The binder, an antibody Fv, covers a mostly helical surface rich in arginine and tyrosine on a homeodomain phBC6A51-type domain-containing protein from Lysinibacillus. Nothing here is measured: every structure and every effect on binding is a prediction.

Target sequence: MVRINIKPFEIKATEMERLKREMKGNLTKVLAIKLDVEDYGKLTQQQIAEVLGITRMTLYRWKRYDYIFEYELERQHKLRSEHYRKEYRKLSDRRRISASAILGDEAYLRM

Starting design: VH: EVQLLESGGGLVQPGGSLRLSCAASGFTLSRYYMSWVRQAPGKGLEWVSAIRFGRSSTYYADSVKGRFTISRDNSKNTLYLQMNSLRAEDTAVYYCAKFDPDSVYWGQGTLVTVSS VL: DIQMTQSPSSLSASVGDRVTITCRASQSIDEDVNWYQQKPGKAPKLLIYAASSLQSGVPSRFSGSGSGTDFTLTISSLQPEDFATYYCQQDYKGTGWTFGQGTKVEIK

Predicted complex (target, then binder):
Amino acid sequence: MVRINIKPFEIKATEMERLKREMKGNLTKVLAIKLDVEDYGKLTQQQIAEVLGITRMTLYRWKRYDYIFEYELERQHKLRSEHYRKEYRKLSDRRRISASAILGDEAYLRM
Amino acid sequence: EVQLLESGGGLVQPGGSLRLSCAASGFTLSRYYMSWVRQAPGKGLEWVSAIRFGRSSTYYADSVKGRFTISRDNSKNTLYLQMNSLRAEDTAVYYCAKFDPDSVYWGQGTLVTVSS
Amino acid sequence: DIQMTQSPSSLSASVGDRVTITCRASQSIDEDVNWYQQKPGKAPKLLIYAASSLQSGVPSRFSGSGSGTDFTLTISSLQPEDFATYYCQQDYKGTGWTFGQGTKVEIK
């Protein structure tokens, strides 16, 4: 992996408090959303369930039958995606500016 | 308290149409996975149709595809089953069901009789 | 549609007996099986969801097991209130649920 300082996505503390209210105080559901989103691609559904002390099927059935859980999970994944899109755009802009400064206008005009 | 009240059943001729209603109380119907399940007299349970929350995805048993339409009216908190081109084999008690991750709630059922 | 084949169609048992009902799916459905109890003139009641999870308020003498295609409902010590018809039901991927044909449990 290339060593680049991309800030990992984290659910803000105020958003965590809002999620607690939406889950009617079910902290296990809130933590399931946090792990699924912040550790996306790093944890399996089985691993998330084991950390939370629930079954994989419980987690699956929340996604399938619990409207509020599924809606908030999808919303947090969208926020995660927007975060990394912005971070990569900043990296792409730095490389574009650097390339223009190195190559000059001749290289730019050929593009 | 979750309550489901089916209505609209009755006697209808083959080829006819009927609309069943399921009035929901104690919860917001559009936020849950809702289903119709039927039971012919003296027979087992048969799933008919379901509607999922959010994007309003709908699902149908092969035996009713193209003839039945599931829908909901959020302002009335009511689930519907529009039944067209009815056949004798559609004769059953029709139940409305609400599916939660760890429970299922049922109405009392409404009888549909399809007979010439 | 995924077919659910339930066995036996009926059985006679005495109070205190261990009762086993099986259900076979026509394809692999992971653990997506629910079990219901139904008494005459009443709506079904959920007992087991996700193959082995006991629904709240259901006595611990009820248990479920299985994965893939073969599933079992067990009543460890049959009680008078357990004489009913039992159904398995698959809810695999939410595309076309089906029920088994039912198992009637009667007093011997």

Numbering runs sequentially along each chain, and residues marked VH or VL are the binder's. Each variant is made from, and compared with, the current lead, the best design so far.

## Variant 1: VL 97

Q: What does VL Trp97Tyr do in CDR-L3?

A: Computed binding goes down. The tryptophan packs against target Tyr65, whereas the variant cannot be placed reliably on the target. The smaller ring may fit less well in these surroundings.

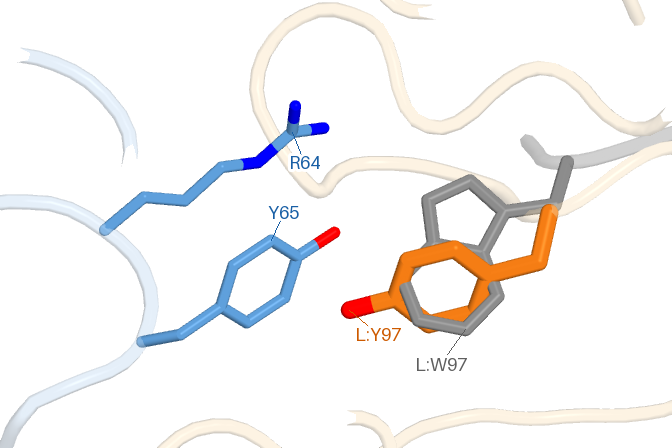
VL Trp97Tyr, overlaid on the earlier pose near target Arg64 and Tyr65, with the old side chain gray, the new orange and target residues blue. Throughout, dashed lines are the polar contacts of just the one model drawn; the text counts only contacts that most of the models share.

## Variant 2: VH 33

Q: How does VH Tyr33Val fare in CDR-H1?

A: It outperforms the starting design in silico and becomes the current lead. Both side chains pack against target Tyr65, and VH Arg52 gains a hydrogen bond to the backbone of target Arg64. Compact valine may let neighbouring residues settle closer.

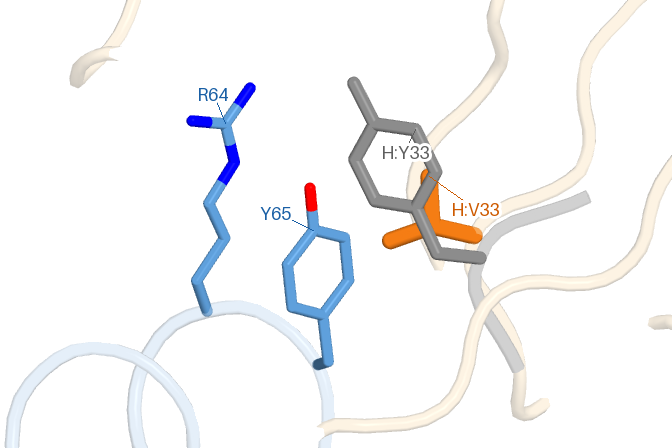
VH Tyr33Val beside target Arg64 and Tyr65.

## Variant 3: VH 33

Q: What follows from VH Val33Ser?

A: The variant is far less likely to bind, by the model. Valine rests against target Tyr65, but with serine no dependable pose emerges. A small polar group probably offers that ring too little nonpolar surface, so valine stays.

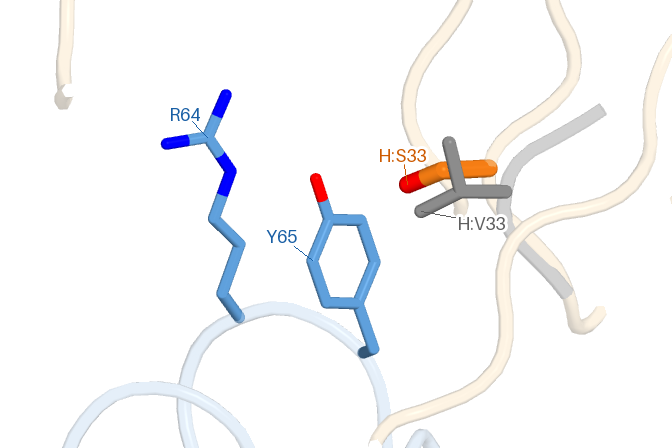
VH Val33Ser with target Arg64 and Tyr65.

## Variant 4: VH 31

Q: What is the effect of VH Arg31Tyr in CDR-H1?

A: It underperforms in silico. Arginine lies against target Tyr67, and tyrosine keeps that contact while also reaching target Ile68. Touching more of the target does not guarantee a better prediction.

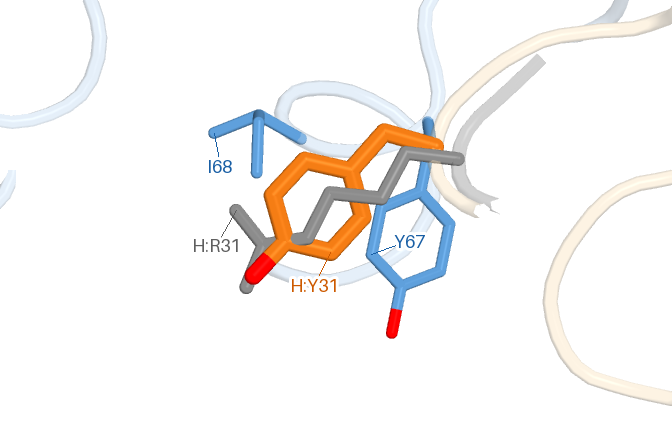
VH Arg31Tyr near target Tyr67 and Ile68.

## Variant 5: VL 93

Q: How does VL Lys93Val in CDR-L3 compare?

A: Computed binding falls. Lysine only grazes target Arg64, and valine brushes target Arg64, Arg110 and Met111. Such faint contacts leave the decline unexplained.

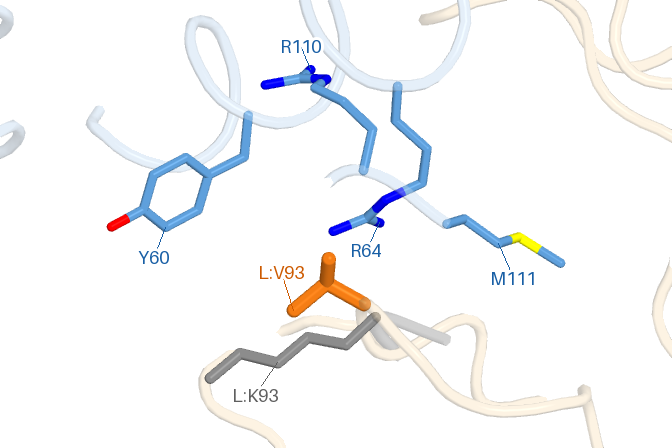
VL Lys93Val with target Tyr60, Arg64, Arg110 and Met111.

## Variant 6: VH 54

Q: What happens with VH Gly54Arg in CDR-H2?

A: Computed binding goes up, making this the current lead. Glycine has no stable contact, while arginine packs against target Tyr67, Glu70 and Tyr71 and forms salt bridges with target Glu70 and Glu74. Neighbouring VH Arg55 also gains a bridge to target Glu74. A long, positively charged side chain appears well suited to this patch of rings and carboxylates.

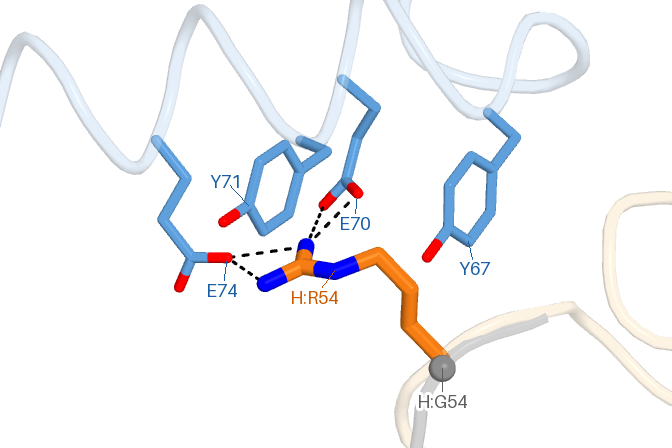
VH Gly54Arg among target Tyr67, Glu70, Tyr71 and Glu74.

## Variant 7: VL 32 and 97

Q: What comes of pairing VL Asp32Val in CDR-L1 with VL Trp97Tyr?

A: Computed binding is about level, and the current lead stands. VL 32 trades a salt bridge with target Arg64 for packing on target Tyr60, while VL 97 moves its hydrogen bond from target Tyr65 to Arg64. VL Asp91 loses its bridge to target Arg64, and VH Asp100 gains a backbone hydrogen bond to target Arg61. Gains and losses may cancel.

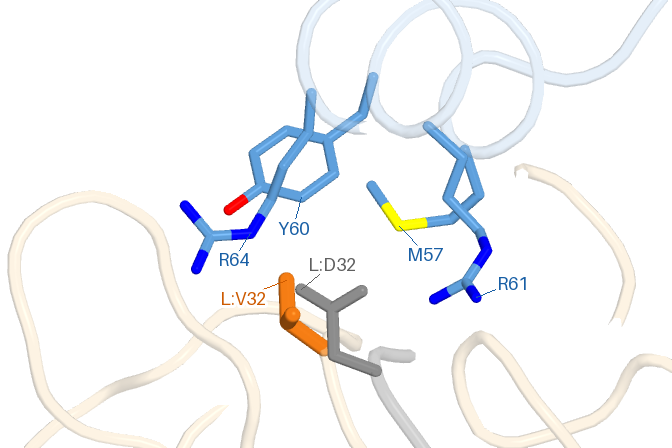
VL Asp32Val with target Met57, Tyr60, Arg61 and Arg64.

## Variant 8: VL 93

Q: Where does VL Lys93Asp leave the design?

A: It is less likely to bind, by the model. Like lysine, aspartate only skims target Arg64, and VH Arg52 loses its hydrogen bond to that residue's backbone. Since valine also underperforms here in silico, lysine may matter indirectly, perhaps through the shape of the loop.

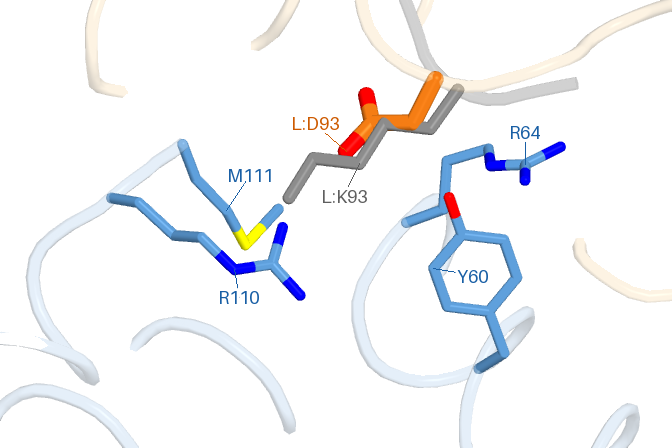
VL Lys93Asp with target Tyr60, Arg64, Arg110 and Met111.

## Variant 9: VH 33

Q: What does VH Val33Trp bring?

A: Computed binding drops. Tryptophan retains valine's packing on target Tyr65 and adds a hydrogen bond to the backbone of target Arg64. However, VH Arg52 swaps its own bond to that backbone for a salt bridge with target Glu70, VH Arg54 stops packing on target Glu70, and VL Asp32 loses its bridge to target Arg64. The position seems to suit a compact nonpolar group, with large rings crowding their neighbours and serine offering too little.

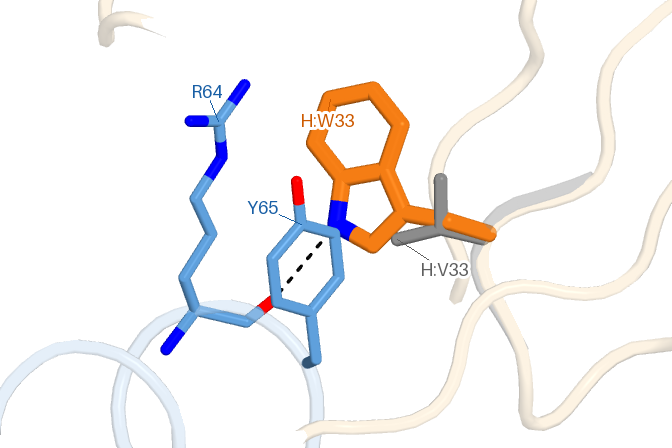
VH Val33Trp beside target Arg64 and Tyr65.

## Variant 10: VH 53 and 54

Q: How do VH Phe53Tyr and VH Arg54Lys fare together in CDR-H2?

A: The pair underperforms badly in silico. In the current lead, phenylalanine packs against target Arg64 through Tyr67 and against Glu70, while arginine bridges target Glu70 and Glu74. The variant has no reliable placement. An added hydroxyl may not fit, or lysine may not replace arginine's broad charged tip; the effects cannot be separated.

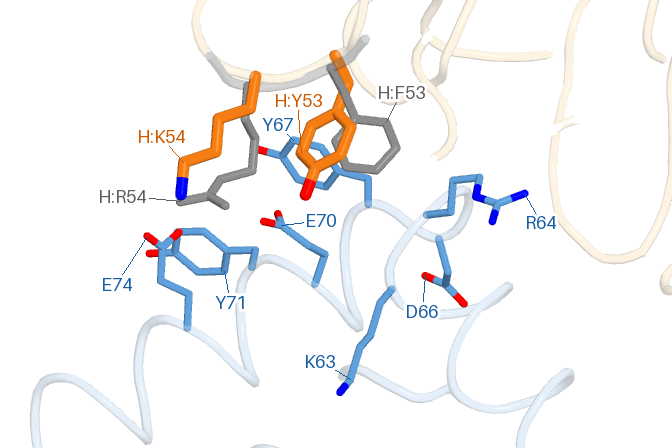
VH Phe53Tyr and Arg54Lys, overlaid on the earlier pose near target Arg64, Tyr67, Glu70 and Glu74.

## Variant 11: VH 99 and VL 97

Q: What results from VH Phe99Tyr in CDR-H3 together with VL Trp97Tyr?

A: This variant is more likely to bind, by the model, and both substitutions enter the current lead. VH 99 packs against target Tyr65 before and after. VL Tyr97 keeps the tryptophan's hydrogen bond to target Tyr65 and also packs against it. VL Trp97Tyr alone lowers computed binding in the starting design, so context seems to matter, but neither substitution can take sole credit.

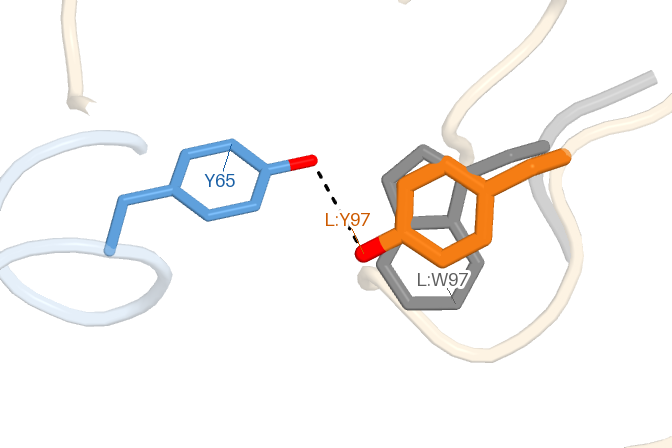
VL Trp97Tyr beside target Tyr65.

## Variant 12: VH 31 and 53

Q: What do VH Arg31Glu and VH Phe53Val do together?

A: Computed binding goes down steeply. VH 31 still touches target Tyr67, but phenylalanine's broad footprint shrinks to that same residue with valine. Also lost are VH Arg54's packing on target Tyr67, VL Tyr97's packing on target Tyr65, and a salt bridge from VL Asp30 to target Arg56. The missing ring is a plausible cause, though the charge reversal may contribute.

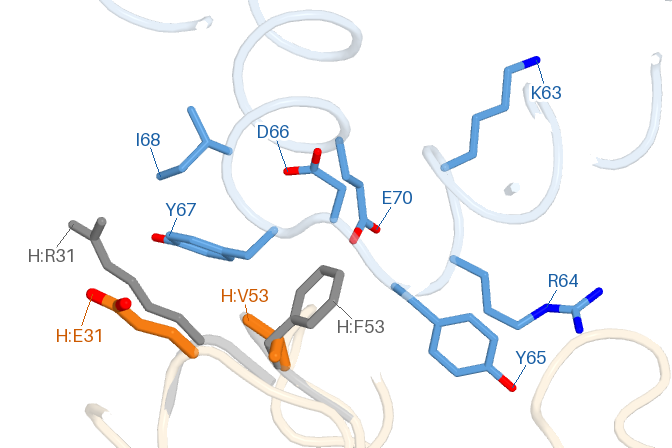
VH Arg31Glu and Phe53Val with target Lys63 through Ile68 and Glu70.

## Variant 13: VL 91

Q: How does VL Asp91Thr play out in CDR-L3?

A: In silico, it underperforms the current lead. Aspartate forms salt bridges with target Arg61 and Arg64 and a hydrogen bond with target Tyr65; threonine keeps only a backbone hydrogen bond to target Arg64. VL Tyr97 loses hold of target Tyr65, VH Phe53 leaves target Asp66, and VH Arg52 comes close to the like charge of target Arg64. New contacts between VL Asp32 and target Tyr60 apparently cannot make up for the missing carboxylate.

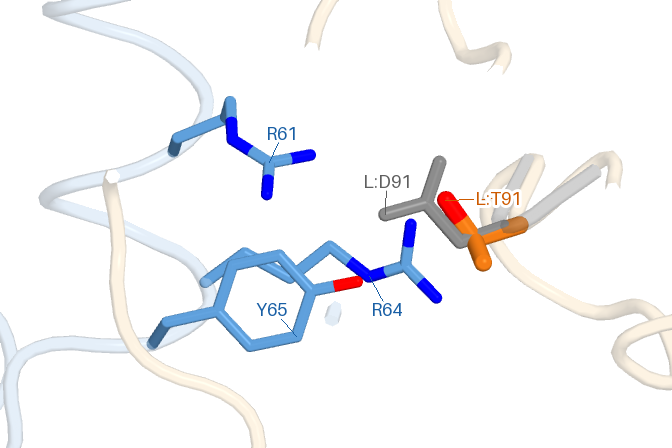
VL Asp91Thr with target Arg61, Arg64 and Tyr65.

## Variant 14: VH 53 and 55

Q: What is the outcome of VH Phe53Leu with VH Arg55Thr?

A: The model makes binding much less likely. No trustworthy pose remains in place of phenylalanine's wide packing and arginine's salt bridge with target Glu74. Leucine lacks the flat ring and threonine the charge, and either loss could be responsible.

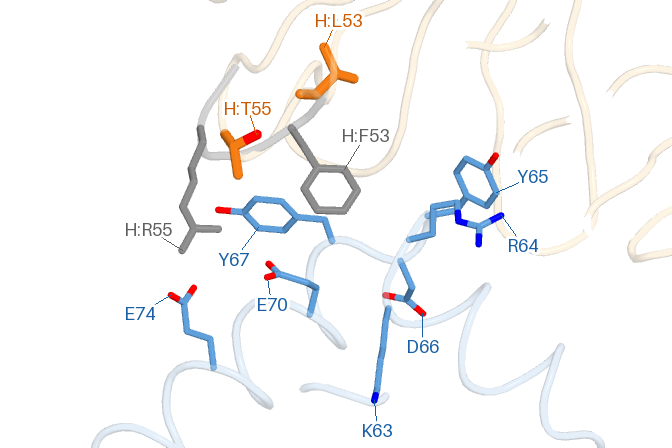
VH Phe53Leu and Arg55Thr, overlaid on the earlier pose near target Arg64, Tyr65, Tyr67 and Glu74.

## Variant 15: VH 31

Q: What does VH Arg31Ser change?

A: Computed binding declines. Serine touches target Tyr67 just as arginine does, though its short side chain presumably covers less of the ring.

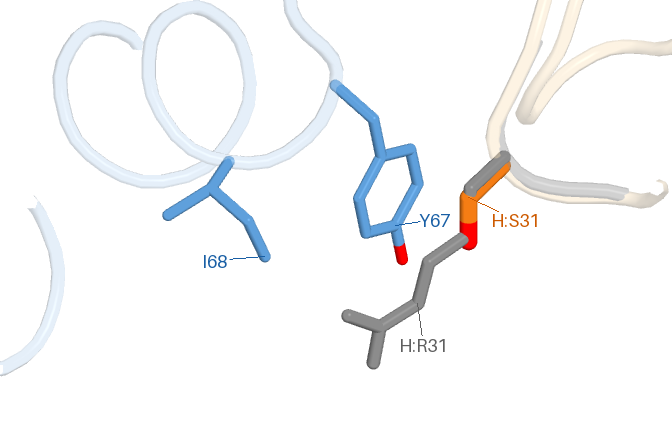
VH Arg31Ser near target Tyr67 and Ile68.

## Variant 16: VL 32 and 97

Q: How do VL Asp32Asn and VL Tyr97Arg compare with the current lead?

A: They underperform by a wide margin in silico. Asparagine gives up the salt bridge to target Arg64 and merely brushes the surface. Arginine preserves tyrosine's contacts with target Tyr65 but brings positive charge near target Arg64. VL Asp91 and Asp30 lose their bridges to target Arg64 and Arg56 respectively, and VH Phe53 leaves target Asp66. Both substitutions make the binder more positive opposite a basic patch, a likely mismatch.

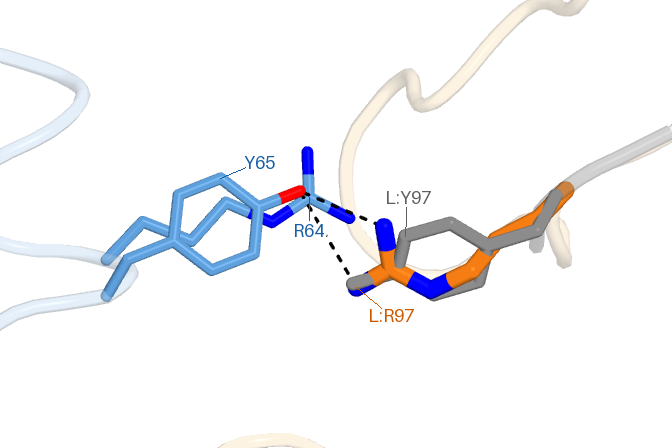
VL Tyr97Arg with target Arg64 and Tyr65.

## Variant 17: VH 31

Q: What happens with VH Arg31Ile?

A: Computed binding falls sharply. Isoleucine still packs against target Tyr67, so the contacts do not explain the size of the drop. With tyrosine and serine also trailing, arginine's charge or flexible reach may be what counts.

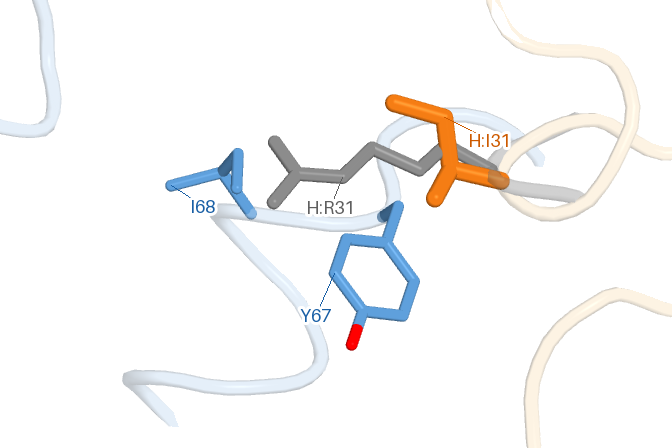
VH Arg31Ile near target Tyr67 and Ile68.

## Variant 18: VL 97

Q: What does VL Tyr97Glu do?

A: By the model, the variant is less likely to bind. Tyrosine both packs against and hydrogen-bonds with target Tyr65, whereas glutamate makes no lasting contact, and VL Asp91 loses its bridge to target Arg64. Negative charge apparently cannot stand in for the ring, even near target arginines.

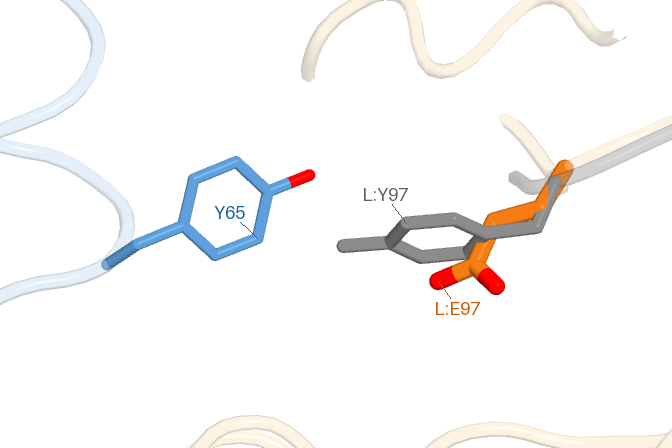
VL Tyr97Glu near target Tyr65.

## The final design

The best design overall is variant 11, carrying VH Tyr33Val, VH Gly54Arg, VH Phe99Tyr and VL Trp97Tyr. It far outperforms the starting design in silico, and its interface is predicted with confidence.

Final design: VH: EVQLLESGGGLVQPGGSLRLSCAASGFTLSRYVMSWVRQAPGKGLEWVSAIRFRRSSTYYADSVKGRFTISRDNSKNTLYLQMNSLRAEDTAVYYCAKYDPDSVYWGQGTLVTVSS VL: DIQMTQSPSSLSASVGDRVTITCRASQSIDEDVNWYQQKPGKAPKLLIYAASSLQSGVPSRFSGSGSGTDFTLTISSLQPEDFATYYCQQDYKGTGYTFGQGTKVEIK

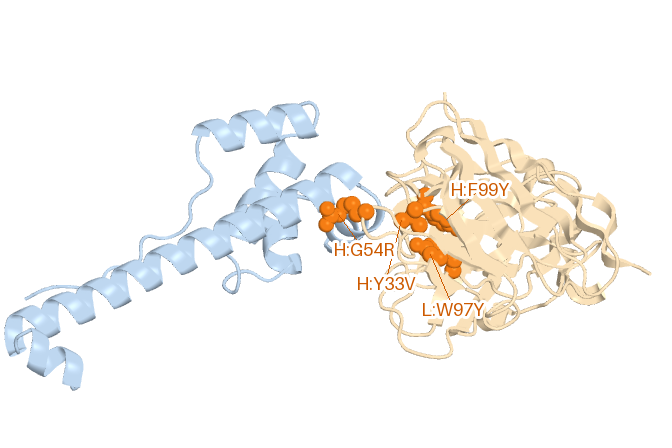
The whole final complex, with the target pale blue, the binder pale orange and side chains that differ from the start as orange spheres.

## What the target wants

Around target Tyr65, the predictions favor close packing: compact, nonpolar valine at VH 33 and tyrosines together at VH 99 and VL 97. VH Phe53 and VH Pro101 also pack here, although the phenylalanine is only ever changed in pairs and the proline is untested.

On either side, they favor complementary charge. VL Asp91 bridges target Arg61 and Arg64, supported by VL Asp32 at target Arg64 and by VL Asp30 and Glu31 at target Arg56. VH Arg54 and Arg55 meet the acidic patch of target Glu70 and Glu74. Arginine is also preferred at VH 31, against target Tyr67, and lysine at VL 93, for less evident reasons.

The predictions argue against serine or large rings at VH 33, neutralizing VL Asp91, and replacing the ring at VL 97 with glutamate. On the evidence of paired substitutions, they also discourage disturbing VH 53 to 55 or making the binder more positive opposite target Arg64.